Designing a nanobody against a Leptospira DUF1795 domain-containing protein

Target, a DUF1795 domain-containing protein from Leptospira: MNRVLFILLIFSVFTSLSTSPENKKEPHSPLNLIIPFDWFPMEPFAGGIFAAKNYNESASVLITRKELIEPVDQGALNKELQMGIIDSIKKGNGRILEFGESEVASRPAFRVHYKDKGSNLHILHITLFKENVMYGIMFFCMGTDPGKRYDVQKMVKKAYFRVDA

Starting nanobody, numbered sequentially like the target: QLQLVESGGGLVQAGGSLRLSCTASGFTNIMGWFRQGPGKEREFVASISRIIRDINYADSVKGRFTISRDNAKNTLYLQMNSLKSEDTAVYYCAAGKPVFALFPEREKYYDYWGKGTRVTVSS

Every structure and outcome here comes from a computer prediction, and none has been measured.

1. Suppose someone made the swap V99A in the binder's CDR3 loop: would that be an upgrade? No, it is a predicted downgrade. V99 rests against the target's helical residues L81 and G84, while its backbone hydrogen-bonds to G84 and S88. With alanine, the binder cannot be placed reliably, which suggests that valine's extra hydrophobic bulk helps seat the loop. The starting sequence remains the working design.

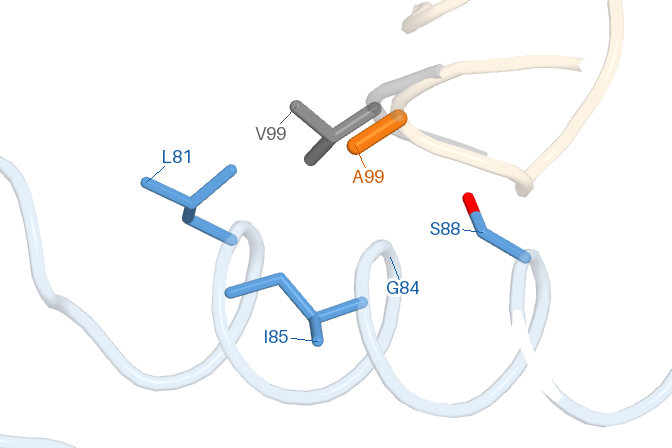
V99A beside target L81, G84, I85 and S88, with the old side chain gray, the new one orange and the target's residues blue. Throughout, dashed lines are the polar contacts of just the one model drawn; some don't hold up in repeat predictions, and the text doesn't count them.

2. Should you prioritize Y109Q when choosing which binders to make? No, predicted binding falls sharply, and the swap is dropped. Y109, later in CDR3, lies against target K91 and hydrogen-bonds to its backbone. The glutamine candidate has no dependable docked arrangement. A flexible, polar side chain may be a poor partner for the lysine's hydrocarbon stem.

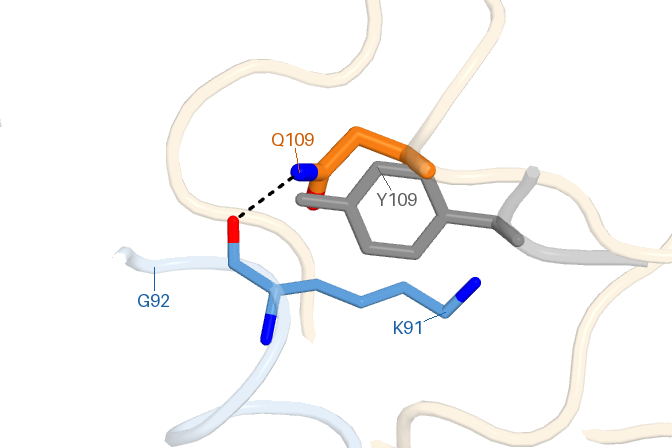
Y109Q with target K91 and G92.

3. Is K108D bad news for binding? Yes, the prediction is worse, so lysine stays. Binder K108 makes backbone-mediated hydrogen bonds with target K91. Aspartate might seem a natural partner for that positive residue, but the candidate's placement is uncertain, and the contacts do not explain the loss.

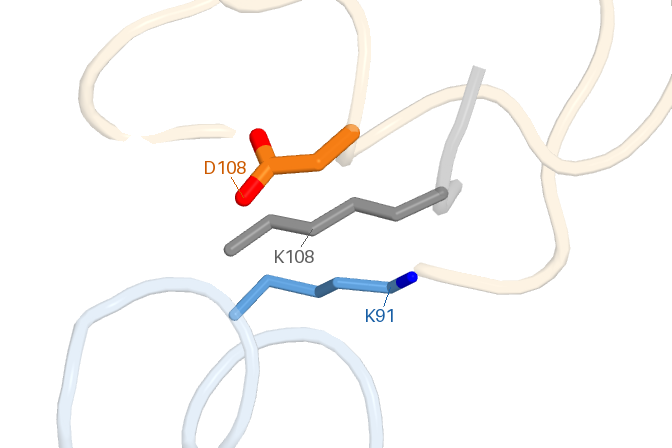
K108D with target K91.

4. Would swapping in P104S be an upgrade? No, it is a computed downgrade and is left behind. Binder P104 has no lasting contact with the target, yet serine leaves the complex poorly defined. Proline restricts the backbone, so it may help by holding CDR3 in shape.

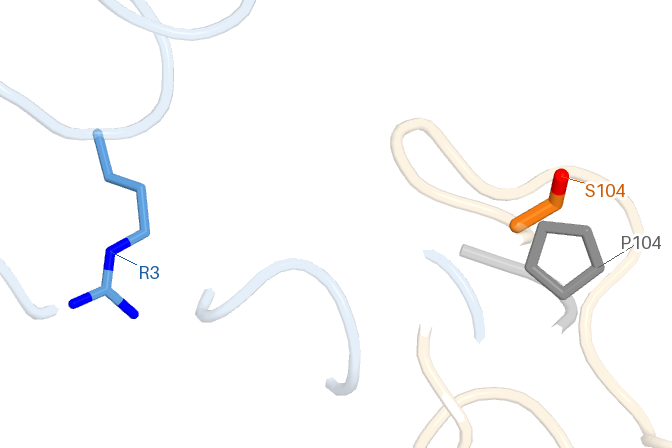
P104S with target R3.

5. Does I52L, in the binder's CDR2 loop, deserve priority? Yes, predicted binding rises, and L52 joins the working design. Both side chains lie against K66 and M134 on the target's strands. The partners are unchanged, so they do not explain the gain, though leucine, which branches farther from the backbone, may fit them more comfortably.

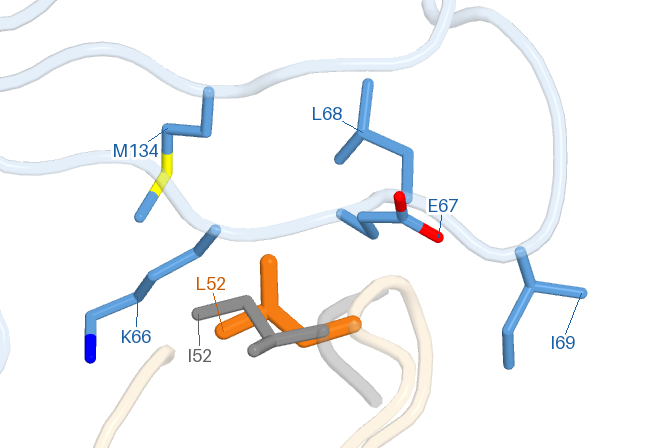
I52L with target K66, E67, L68, I69 and M134.

6. Are P98S, F103L and Y109V together bad news? No, they are good news for predicted binding, and all three are kept. Binder P98 lay against target D87, S88 and K91; serine still touches S88 and hydrogen-bonds to D87 through both backbone and side chain. L103 gives up phenylalanine's contacts with target R3, V4 and I7. V109 trades tyrosine's packing against target K91 for a backbone hydrogen bond, while binder K108 loses its bond to the K91 backbone. The new bonds to D87 are a plausible benefit, but no single swap can take the credit.

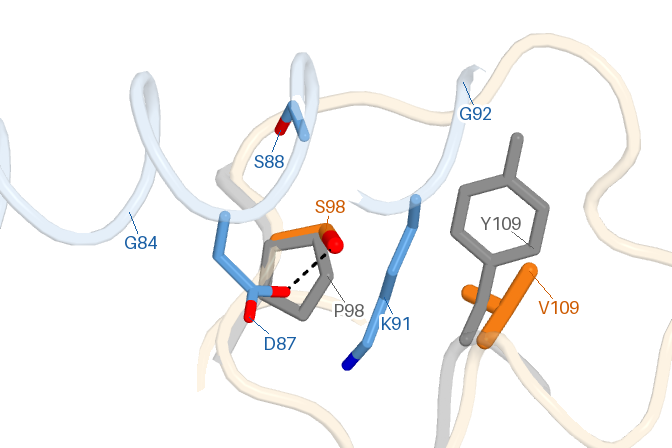
P98S and Y109V with target G84, D87, S88, K91 and G92.

7. Suppose the next swap is R50P: is that an upgrade? No, it is a large predicted downgrade, and arginine stays. Binder R50 only grazes target I69, yet proline leaves no reliable binding arrangement. Its ring may distort the start of the CDR2 stretch whose backbone pairs with the target.

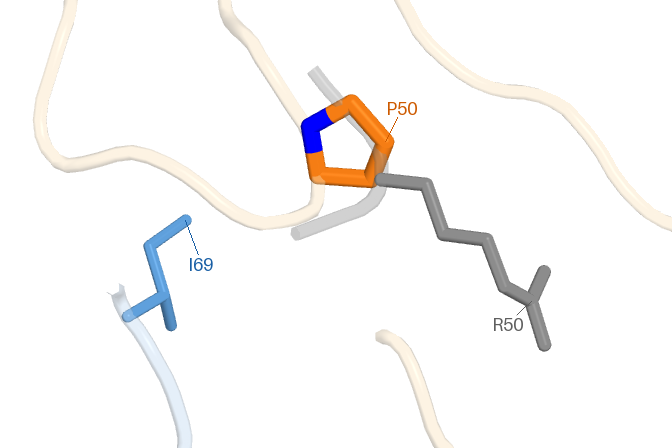
R50P with target I69.

8. Should R53G move up the list of binders to make? No, set it aside, because modelled binding falls. Binder R53 pairs its backbone with target E67, forms a salt bridge to it, lies against E67 and I69, and hydrogen-bonds to the L68 backbone. Glycine merely brushes I69, and binder L52 loses target M134. Binder R50 gains a salt bridge with target E70, and binder I51 reaches target V72, but these apparently do not compensate.

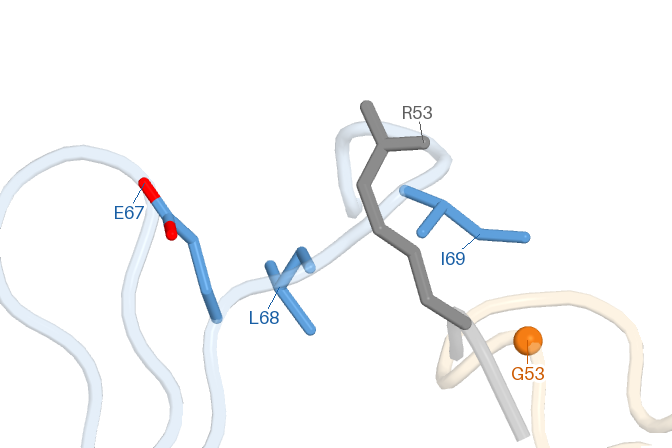
R53G with target E67, L68 and I69.

9. Would L52H, R53Y and F100Y together spell trouble? Yes, predicted binding is far worse, and none is kept. The original residues cover target K66 and M134, form the salt bridge to target E67, and, at binder F100, touch and hydrogen-bond to target S88. The candidate cannot be docked with confidence. Added polarity at 52 or 100, or lost charge at 53, could each contribute.

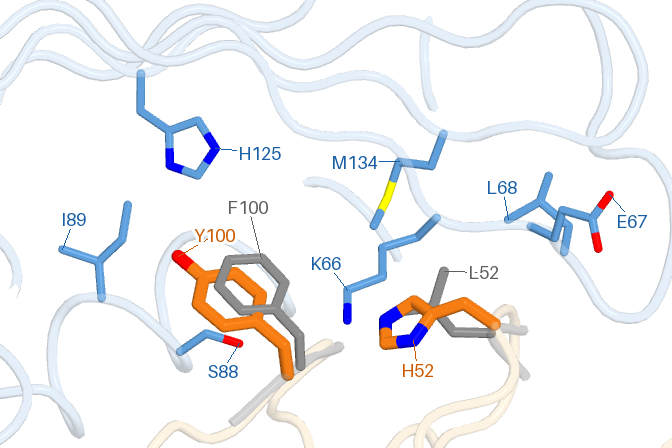
F100Y and L52H with target residues including K66, S88, H125 and M134.

10. If someone combined R53Y, F100P and V109G, would that be an upgrade? No, it is a steep computed downgrade, with no trustworthy placement, and the working design stands. Tyrosine cannot form the salt bridge to target E67. Proline has no amide hydrogen and could disturb the backbone bond to target S88, while glycine may loosen the backbone that meets target K91. These effects cannot be separated here.

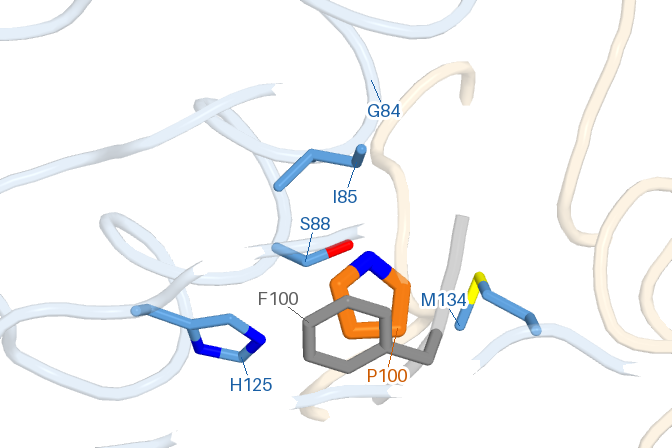
F100P laid onto the earlier design's pose, with target G84, I85, S88, H125 and M134.

11. Is a candidate with L52V, S98G and D111G worth prioritizing? No, expected binding drops steeply, and it is discarded. Binder V52 still meets target K66 and M134. G98 keeps the backbone bond to target D87 but loses the side-chain bond and the S88 contact. G111 removes a close approach of like charges at target D87, but also a salt bridge to target K91. Elsewhere, binder I51 loses target L68 and binder V109 loses its bond to K91, although binder V99 gains target M134. The combined losses probably outweigh the gains.

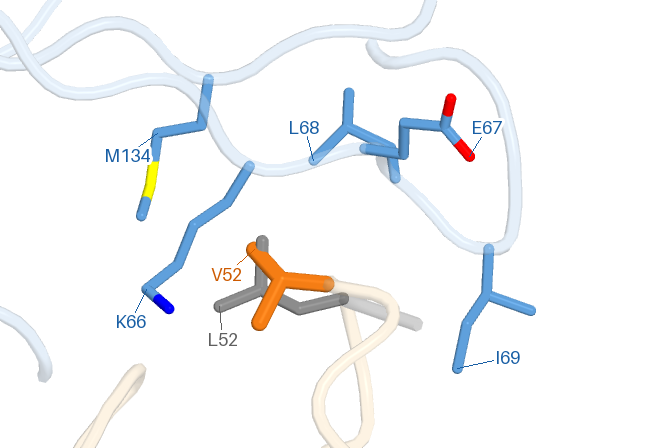
L52V with target K66, E67, L68, I69 and M134.

12. May we ask whether K97V is bad news? Yes, it is bad news for predicted binding, so K97 stays. Both side chains, near the start of CDR3, touch target D87. No salt bridge is seen, but lysine's positive charge may still suit a spot where target D87 and binder D111 lie close together.

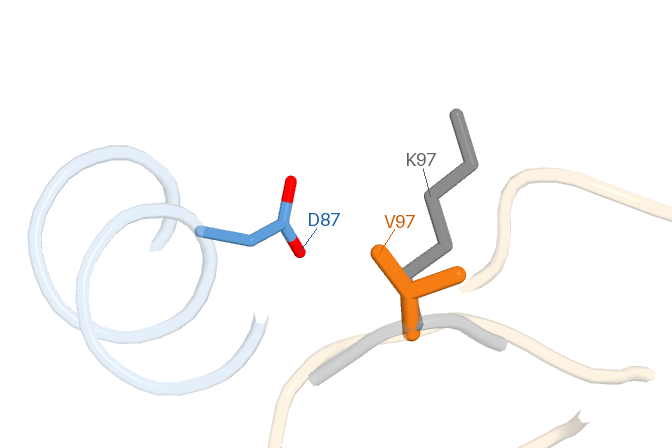
K97V with target D87.

13. Suppose someone swapped in R53Q: would binding improve? No, this is a modelled downgrade and is not kept. Glutamine preserves the hydrogen bonds to the backbones of target E67 and L68, and it lies against E67, L68 and I69. The salt bridge to E67 is what disappears, which points to positive charge as important here.

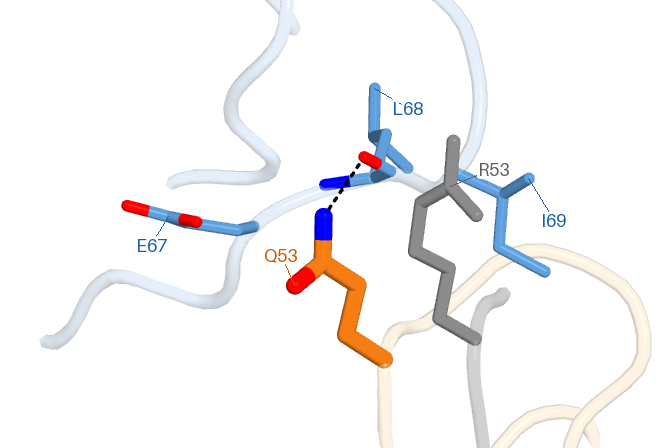
R53Q with target E67, L68 and I69.

14. Should you give L102W priority? Yes, predicted binding rises, and W102 enters the working design. Leucine at this CDR3 position makes no consistent contact, whereas tryptophan reaches the target's helical residues I89 and G92. Its broad ring system probably covers nonpolar surface beyond leucine's reach, with the target's glycine leaving room for a close approach.

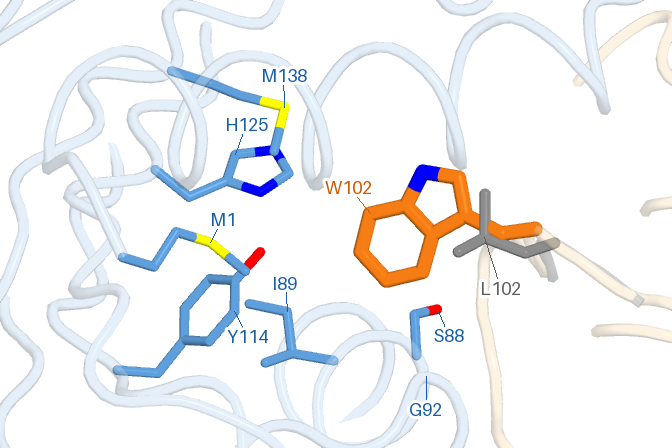
L102W with target residues including I89, G92, Y114, H125 and M138.

15. Is K108S unwelcome news for the binder? No, it is predicted to be neither good nor bad, and the working design keeps lysine. Either side chain only skims target K91, although the binder shifts its position with serine. Lysine therefore seems dispensable in this design. The earlier loss with aspartate may reflect its negative charge or the different surrounding sequence.

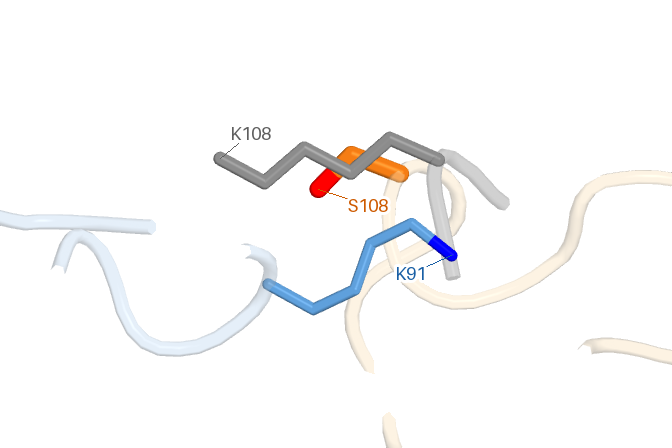
K108S with target K91.

16. Would R53K count as an upgrade? No, the prediction is more of a wash, and arginine stays. Lysine retains the backbone pairing and salt bridge with target E67 and lies along E67, L68 and I69. It lacks arginine's hydrogen bonds to the L68 and I69 backbones. Set beside the glutamine result, this suggests that the charge matters more than those bonds.

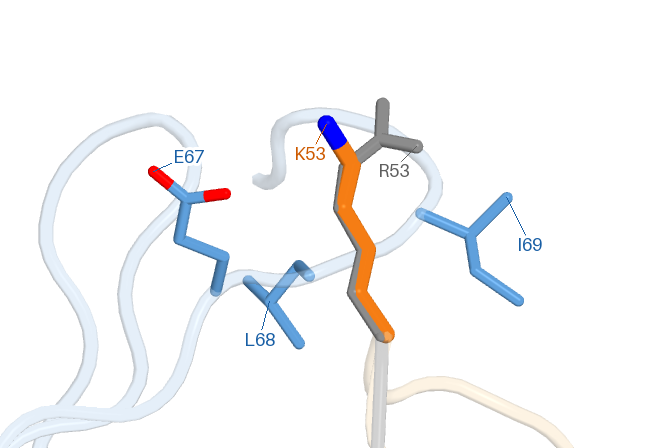
R53K with target E67, L68 and I69.

17. Should I51L, R53P and L103F together be prioritized? No, computed binding falls, and the swaps are dropped. Binder L51 keeps its backbone pairing with target I69 but touches V72 instead of L68. P53 loses the salt bridge and hydrogen bonds, only grazing target E67 and I69. F103 adds contacts with target V13 and G92. Losing the charge at 53 fits the earlier results, but this candidate does not isolate it.

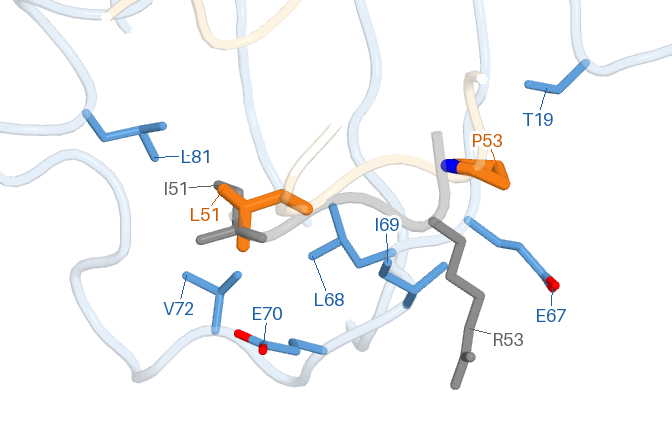
I51L and R53P with target residues including E67, L68, I69 and V72.

The best design overall carries I52L, P98S, L102W, F103L and Y109V. It is predicted to bind far better than the start, through a confidently modelled interface.

Final sequence: QLQLVESGGGLVQAGGSLRLSCTASGFTNIMGWFRQGPGKEREFVASISRILRDINYADSVKGRFTISRDNAKNTLYLQMNSLKSEDTAVYYCAAGKSVFAWLPEREKVYDYWGKGTRVTVSS

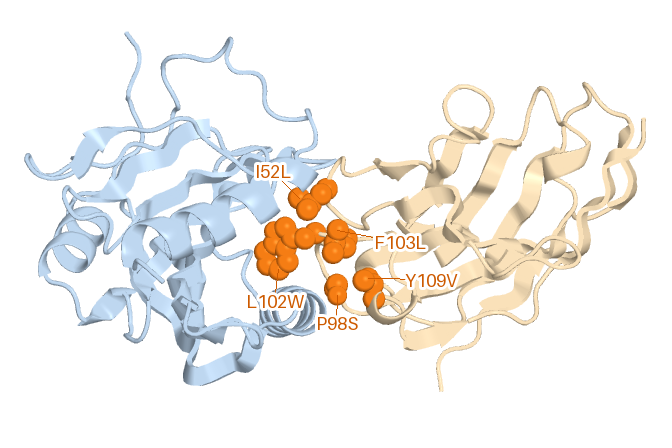
The whole final complex, with the target pale blue, the binder pale orange and the side chains that differ from the start as orange spheres.

The predictions favor a binder that holds two parts of this target. Along the strand and loop at target K66 to I69, CDR2 pairs its backbone through I51 and R53. Position 52 favors leucine over isoleucine against target K66 and M134. Position 53 favors a positive side chain, arginine or lysine, facing target E67. Binder D54 adds a salt bridge to target K66, though it was never varied.

On the target's helical surface, the predictions favor valine at binder position 99 against L81, G84 and I85, lysine at 97 beside D87, and tryptophan at 102 over I89 and G92. The best design also has binder S98 hydrogen-bonding to target D87, binder F100 against target S88, H125 and M134, and binder V109 and D111 engaging target K91. Support for those four choices comes only from combined swaps, and binder F27, against target E80, is untested.

The predictions argue against removing the positive charge at binder position 53, putting valine at 97, shrinking 99, or placing glutamine at 109 or aspartate at 108. They also favor leaving loop geometry alone: adding proline at 50 or removing it at 104 lowers predicted binding, even though those positions make little or no contact with the target.